Nanobody design against microsporidian ribosomal protein L27

The starting design is a 114-residue nanobody that lies against 60S ribosomal protein L27 from Microsporidia, using both its CDR loops and one face of its framework. All structures and binding outcomes here are computed, not measured.

Target sequence: MLFEENTIVVVLKGRFAGKKGIVVSVSEDKNRYTVIGIEKMPKPVKEDMNEKLKQKFLKMKTFIKTYNGGHILATRFKSDIKLSGIDFAKLTSAEERKKVSELVKNTFDNAIKQKKSPWLFSKLKI

Starting nanobody sequence: QVQLQESGGGLVQAGGSLRLSCAASGSIASADEVGWYRQAPGKQREFVAISLDGRIKYAGSVKGRFTISRDNAKNTVYLQMNSLEPEDTAVYYCNVEISYYAYWGQGTQVTVSA

Predicted starting complex, target first:
Amino acid sequence: MLFEENTIVVVLKGRFAGKKGIVVSVSEDKNRYTVIGIEKMPKPVKEDMNEKLKQKFLKMKTFIKTYNGGHILATRFKSDIKLSGIDFAKLTSAEERKKVSELVKNTFDNAIKQKKSPWLFSKLKI
Amino acid sequence: QVQLQESGGGLVQAGGSLRLSCAASGSIASADEVGWYRQAPGKQREFVAISLDGRIKYAGSVKGRFTISRDNAKNTVYLQMNSLEPEDTAVYYCNVEISYYAYWGQGTQVTVSA
């Protein structure tokens, strides 16, 4: 199965197994796939939590990771979220990775507000 | 909302069989995804079996030995585990996604003794 850019995938193995993401880069040999995704969706807050704990629970955590094609599974969904101007193949420094990670987080935050790609942002029930 | 209750775990001898069940409190007929993942002590979580958009995939280490199925009338997902090996020892988690909500069970321990 070919994993085109913008395909929404489920991660099958590793730290983020069971999490969802978007393929944003495919290597020339089609063996490596860079995925941006969601490690943790915001948690429900309770009225008795202090404000600092509420803000921690409301934060989304994202990831950027490269996978072998056998470690991801394509869904029928494509992303309508655009990340133009980012070259994921050139994330060689810690500073560049931090900048890109912030851009990804901001883009996902805005996409949730605009109700884009709802399957990617499925809410976790415990 | 859907709640998932897992059962069928326990201690079993190598070569034996177990069937894990994951009972849902509501309909799973329209689920986009049903699956089983596992996590052994000191290891990362990995998929075991997943049914996604009508496609079924098994981890290579369980292919031919494990079978995922479901009974929509009982709102239950199953994992039939045959020819169990000590390396299958792990906590097994059920996962179902319906209508943009992901549901996970609490996990059930499977321990396979030599």
């Amino acid at each position: 199965m070919l994993f085109e850019e913008n395909t929404i995938v489920v991660v099958l193995k590793g730290r983020f197994a069971g999490k969802k993401g978007i393929v944003v880069s495919v290597s020339e040999d089609k063996n490596r796939y860079t995925v941006i995704g969601i490690e943790k969706m915001p948690k429900p807050v309770k009225e008795d939590m202090n404000e600092k704990l509420k803000q921690k629970f409301l934060k989304m955590k994202t990831f950027i990771k490269t996978y072998n094609g056998g470690h991801i599974l394509a869904t029928r969904f494509k992303s309508d979220i655009k990340l133009s101007g980012i070259d994921f193949a050139k994330l060689t420094s810690a500073e560049e990775r931090k900048k890109v990670s912030e851009l990804v987080k901001n883009t996902f935050d805005n996409a949730i507000k605009q109700k884009k790609s709802p399957w990617l942002f499925s809410k976790l029930k415990i | 909302q859907v709640q998932l209750q897992e059962s069928g775990g326990g201690l079993v001898q190598a070569g034996g069989s177990l069937r894990l069940s994951c009972a849902a409190s509501g309909s799973i007929a329209s689920a986009d995804e049903v699956g089983w993942y596992r996590q052994a002590p000191g290891k990362q979580r990995e998929f075991v079996a997943i049914s996604l958009d009508g496609r079924i995939k098994y981890a290579g280490s369980v292919k031919g030995r494990f079978t995922i199925s479901r009974d929509n009338a009982k709102n239950t997902v199953y994992l039939q585990m045959n020819s169990l090996e000590p390396e299958d020892t792990a906590v097994y988690y059920c996962n179902v996604e319906i209508s943009y909500y992901a549901y996970w069970g609490q996990g059930t321990q499977v321990t396979v003794s030599a």

Residues are numbered sequentially along each chain, without an antibody numbering scheme. Binder framework residues Y37, Q44, R45, F47 and W104 cover the target's L12 to G18 stretch. CDR2 rests on target L73 to R76, and binder D32 in CDR1 forms a salt bridge with R76. CDR3 reaches target K20 and runs along the C-terminal segment from P118 to K125. Each trial mutates the current lead, initially this design, and is compared with it.

Trial 1, L52H+E97D, is predicted to diminish binding sharply. In the current lead, L52 in CDR2 packs against target L73, T75 and W119, while E97 in CDR3 pairs with target K20 and contacts W119 and S122. The variant puts a polar ring at the first site and a shorter acid at the second. It has no reliable pose, so neither mutation can be singled out.

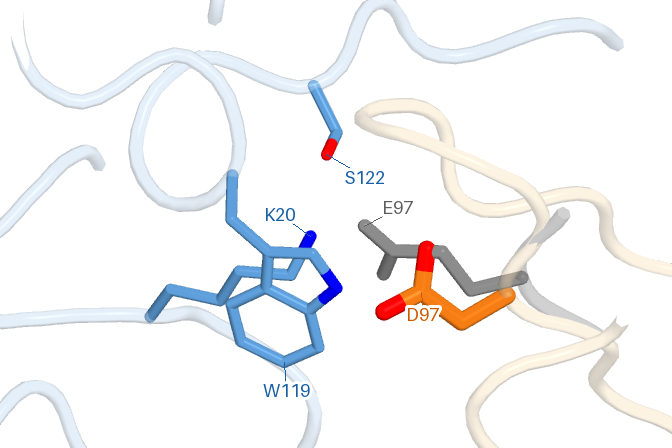
E97D near target K20, W119 and S122, with the variant laid onto the earlier design's pose and the old side chain gray, the new one orange and target residues blue. These views use one predicted model apiece and draw its polar contacts as dashes; some don't hold up in repeat predictions, and the text doesn't count them.

Trial 2, Y101F, is expected to hurt. Binder Y101 in CDR3 lies against target K123 and K125, and phenylalanine removes only its hydroxyl. The variant cannot be placed with confidence, and the original contacts do not explain the loss.

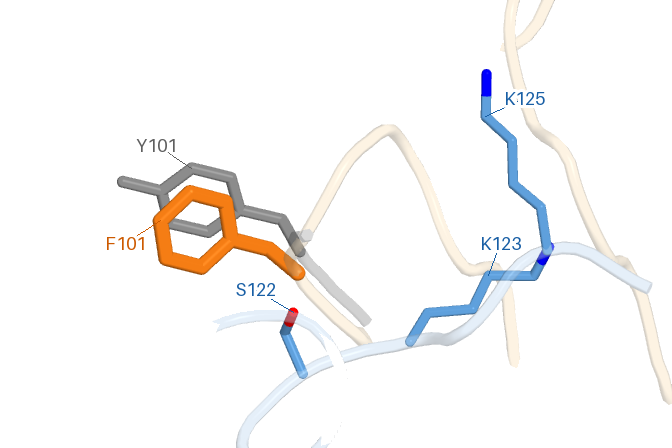
Y101F with target S122, K123 and K125.

Trial 3 combines L52H+Y101F+A102Q and is expected to hurt badly. Besides altering the packing residues at binder positions 52 and 101, it lengthens A102, a CDR3 residue that hydrogen-bonds to target K123 backbone to backbone. No dependable pose emerges to show what each change does.

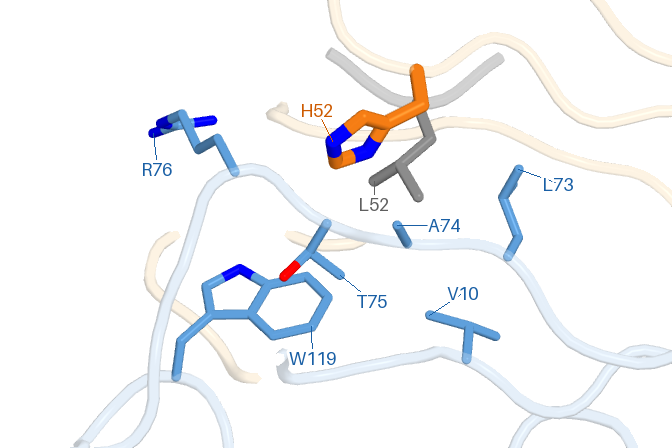
L52H, laid onto the earlier design's pose, among target V10, L73, A74, T75, R76 and W119.

In trial 4, D32I+L52T+E97M is predicted to diminish binding greatly. The binder gives up the acids that pair with target R76 and K20, and has a smaller side chain facing target L73 and T75. Losing charge complementarity on this basic surface is a plausible cause, though the new pose is too uncertain to confirm it.

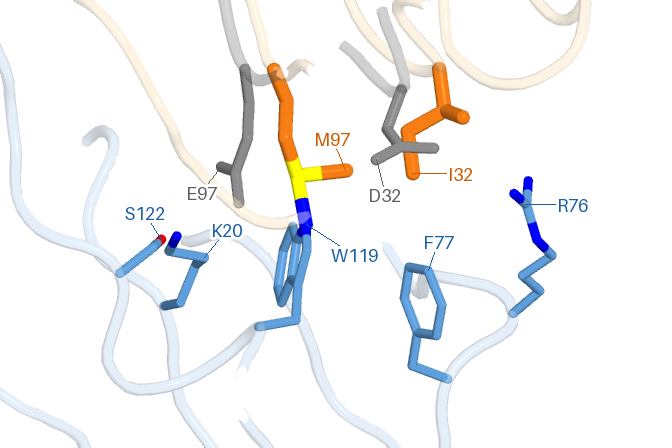
E97M and D32I with target K20, R76, F77, W119 and S122.

Trial 5, D32E+Y101F, is expected to hurt. Glutamate preserves the negative charge facing target R76, while the ring against target K123 and K125 again loses its hydroxyl. The pose is unresolved, and since Y101F alone gives a similar outcome, this says little about D32E.

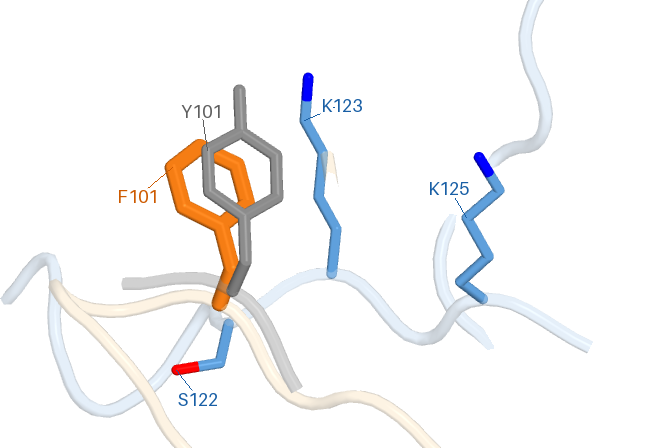
Y101F beside target S122, K123 and K125.

Trial 6, E33L+E97D+A102Q, is predicted to boost binding. Binder Q102 keeps the backbone hydrogen bond to target K123, adds one to K125, hydrogen-bonds to S122 and packs on L124. Binder D97 retains the salt bridge to target K20 but lets go of W119 and S122, and binder D32 gains a hydrogen bond to W119. In CDR1, L33 only grazes target V10, much as E33 did. The closer fit of glutamine along the target's tail may explain the gain, but no mutation is isolated. All three enter the current lead.

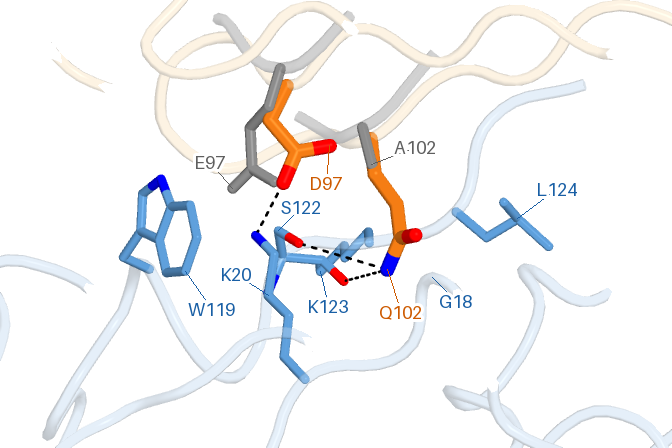
A102Q and E97D with target G18, K20, W119, S122, K123 and L124.

Trial 7, D32K+R55Y+Q102Y, is expected to hurt severely. It puts a positive charge where binder D32 pairs with target R76, replaces the CDR2 arginine that bonds to the backbone of target A74, and swaps the amide beside target S122 for a bulky ring. Repulsion or crowding could be responsible, but there is no trustworthy pose to inspect.

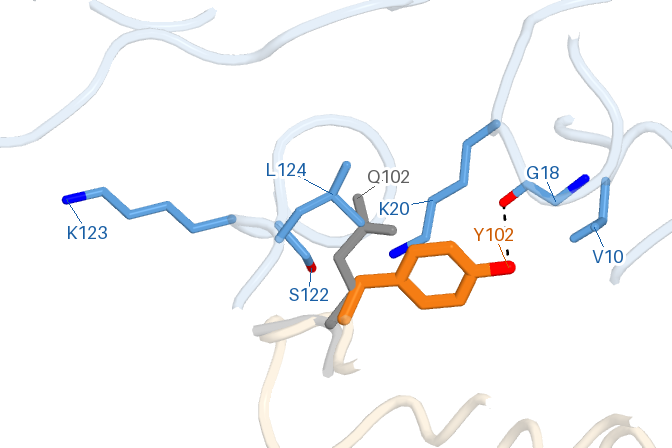
Q102Y with target V10, G18, K20, S122, K123 and L124.

Trial 8 applies Y101F to the current lead and leaves predicted binding about the same. Phenylalanine packs against target K123 and K125 just as tyrosine does, so the hydroxyl appears dispensable in this background, unlike in the starting design. Y101 stays.

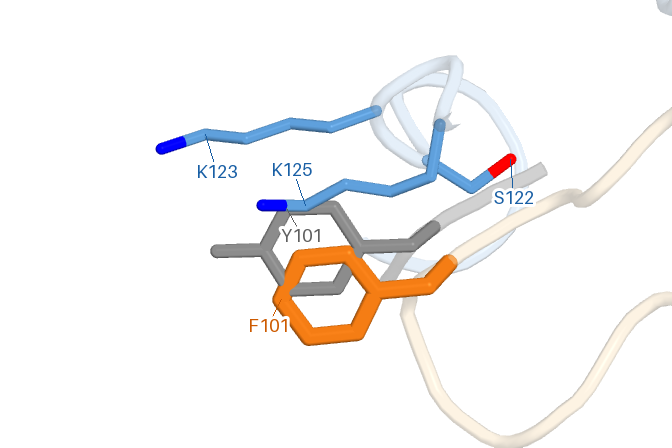
Y101F alongside target S122, K123 and K125.

In trial 9, the CDR2 pair L52W+K57F is predicted to diminish binding. Binder W52 leaves target L73 and spreads over T75, R76, F77 and W119, while binder position 57 moves from target L12 to L73. The hydrogen bonds from binder R55 to target A74 and from binder Q102 to the target's S122 side chain disappear. The larger rings may gain surface at the expense of fit elsewhere.

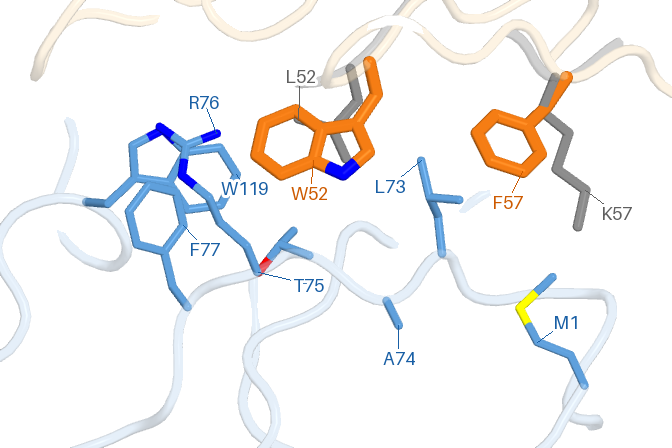
L52W and K57F with target M1, L73, A74, T75, R76, F77 and W119.

Trial 10, L52H alone, is expected to help. Where leucine packs on target L73 and T75, histidine lies against T75, R76 and F77 and hydrogen-bonds to the R76 backbone. The gain comes despite losing the binder's D53 salt bridge to target R76 and its R55 bond to target A74. A compact ring that can bond to the backbone seems to suit this loop, although the combinations in trials 1 and 3 show that the benefit depends on the rest of the binder. H52 joins the current lead.

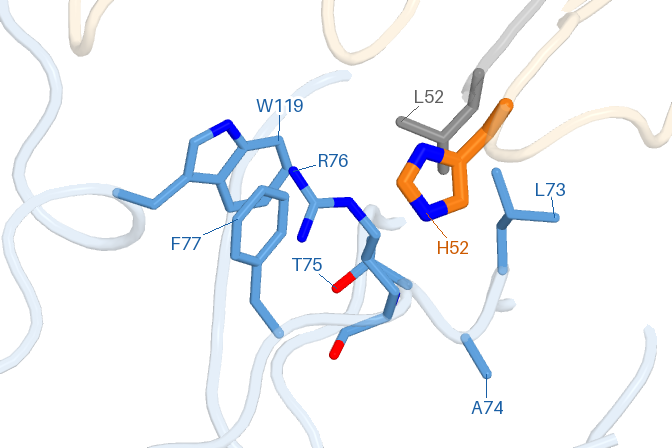
L52H with target L73, A74, T75, R76, F77 and W119.

Trial 11 returns to Y101F, with no appreciable change in predicted binding. Either ring rests on target K123 and K125, presumably against the hydrocarbon part of the lysines. The current lead keeps tyrosine.

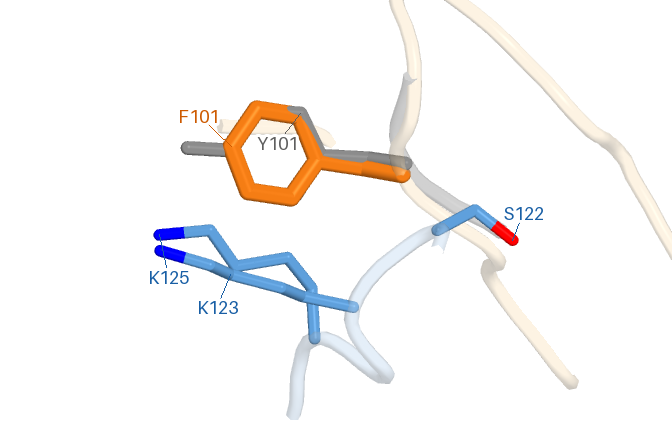
Y101F shown with target S122, K123 and K125.

Trial 12, D32N+Y100L+Y101L, is predicted to diminish binding substantially. Binder N32 hydrogen-bonds to target R76 but loses the salt bridge and the W119 contacts. In CDR3, L100 still packs on target P118 and W119, but its backbone bonds to S122 in place of K123. Binder L101 hardly reaches target K123 and leaves K125. The lost charge and the looser hold on the tail could both contribute.

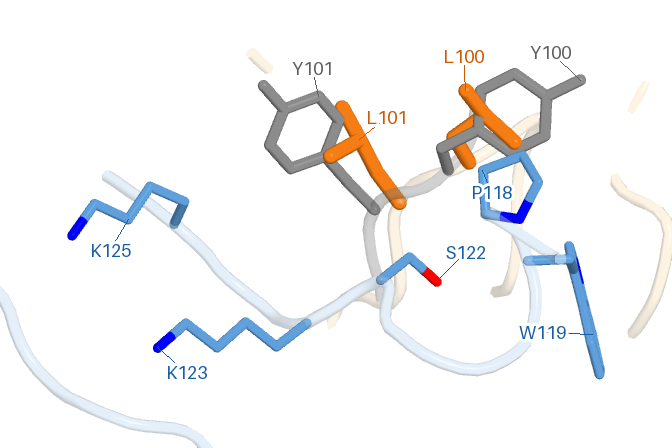
Y100L and Y101L with target P118, W119, S122, K123 and K125.

In trial 13, D53Y is expected to make little difference. The CDR2 tyrosine extends its packing from target R76 to F77, and the binder gains contacts from Q1 to target K125 and from L33 to target W119. However, binder D32 loses its salt bridge to R76, so gains and losses may cancel. D53 is retained.

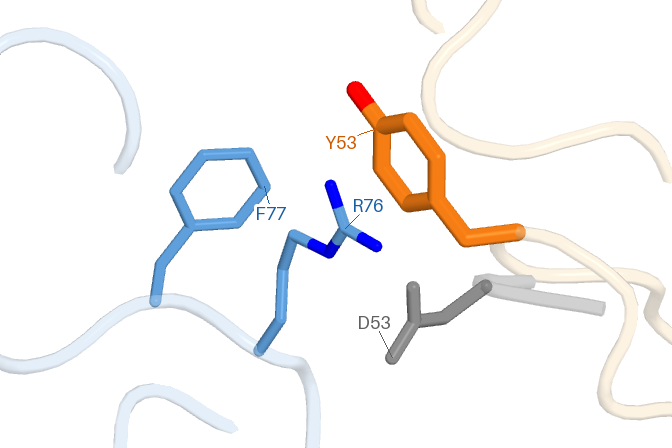
D53Y with target R76 and F77.

Trial 14, I50Y+R55K, is expected to hurt. In CDR2, Y50 adds target L12 to the L73 contact that isoleucine makes, while K55 gives up arginine's faint touch on target A74. Binder K57 comes away from target L12 and binder H52 from target F77, suggesting that the bigger ring displaces its neighbors.

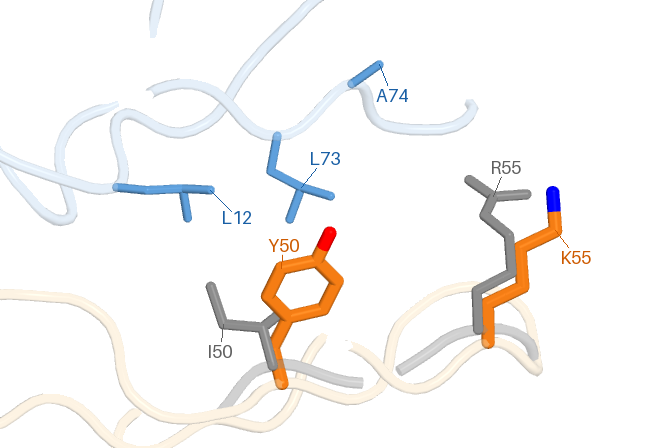
I50Y and R55K with target L12, L73 and A74.

Trial 15, D32E+K57H, is predicted to boost binding. The longer acid keeps the salt bridge to target R76 and now packs on that residue as well as F77 and W119, though the W119 hydrogen bond goes. Binder H57 keeps target L73 and releases L12, and binder H52 leaves target F77. Extra reach at position 32 and less positive charge at 57 could each suit this basic target, but their effects are not separated. Both pass into the current lead.

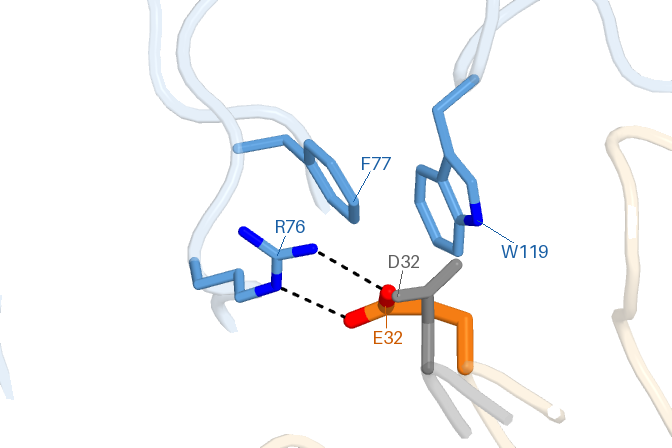
D32E with target R76, F77 and W119.

Trial 16, E32Q+Y103K, is expected to hurt considerably. Binder Q32 holds only a hydrogen bond to target R76, and binder D53 takes over the salt bridge. In CDR3, K103 abandons the packing that tyrosine makes on target K125, perhaps through like-charge repulsion. The backbone bond from binder Y100 to target K123 also breaks, as does the packing of binder H52 on target R76, so both regions appear to loosen.

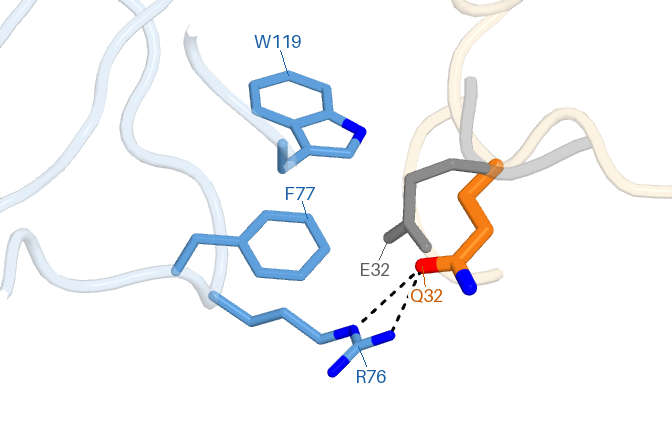
E32Q with target R76, F77 and W119.

Trial 17, E32W+H52W, is predicted to diminish binding steeply. Tryptophans replace both the acid that pairs with target R76 and the histidine that bonds to its backbone. Two large rings may crowd this loop, but the variant has no credible pose to check.

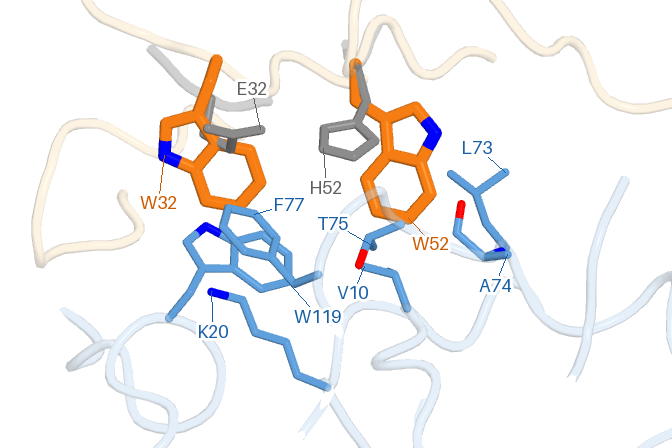
H52W and E32W, laid onto the earlier design's pose, with target V10, K20, L73, A74, T75, F77 and W119.

Trial 18, S30N, leaves expected binding essentially unchanged. Neither side chain makes lasting contact with the target from this CDR1 position, and S30 stays.

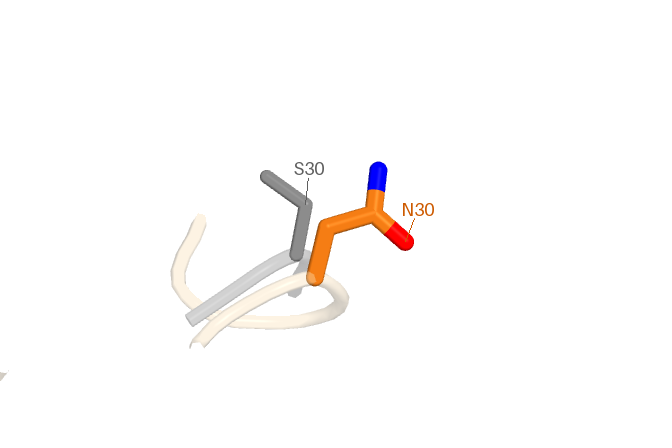
S30N, with no target residue close enough to be drawn.

The best design overall comes from trial 15 and carries D32E+E33L+L52H+K57H+E97D+A102Q. It is predicted to bind far better than the starting design, with moderate confidence in the modelled interface.

Final nanobody sequence: QVQLQESGGGLVQAGGSLRLSCAASGSIASAELVGWYRQAPGKQREFVAISHDGRIHYAGSVKGRFTISRDNAKNTVYLQMNSLEPEDTAVYYCNVDISYYQYWGQGTQVTVSA

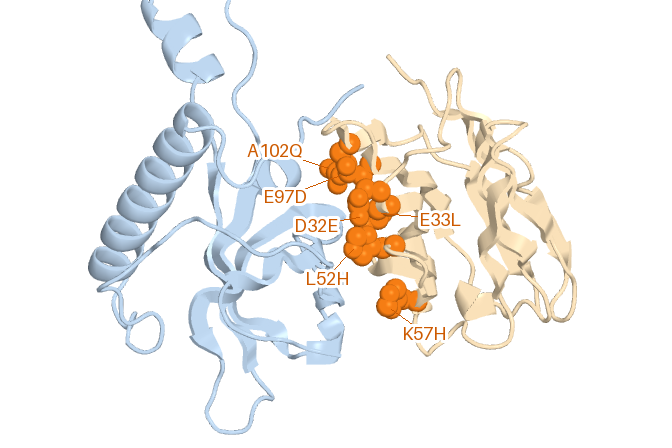
The whole final complex, with the target pale blue, the binder pale orange and side chains that differ from the start as orange spheres.

The predictions favor a binder that holds both the target's R76 loop and its C-terminal tail. At the loop, they favor glutamate at binder position 32, pairing with target R76 and packing on F77 and W119, and histidine at 52, bonding to the R76 backbone. Binder I50 and H57 cover target L73. Along the tail, they favor aromatic rings at binder positions 100, 101 and 103 against target P118, W119, K123 and K125, with glutamine at 102 bonding along the backbone and packing on L124. An acid at binder position 97 meets target K20. The framework contacts on target L12, G14, A17 and G18 remain, but are untested by mutation.

The changes to avoid are removing the acid at binder position 32, putting bulky rings at 50 or 52, trading CDR3 aromatics for leucine, and setting a lysine opposite target R76 or K125. These warnings all rest on combined mutations, so they apply less firmly to any single one. Binder positions 30 and 53 tolerate the substitutions tried, and mutations such as L52H and Y101F are best judged afresh in each background.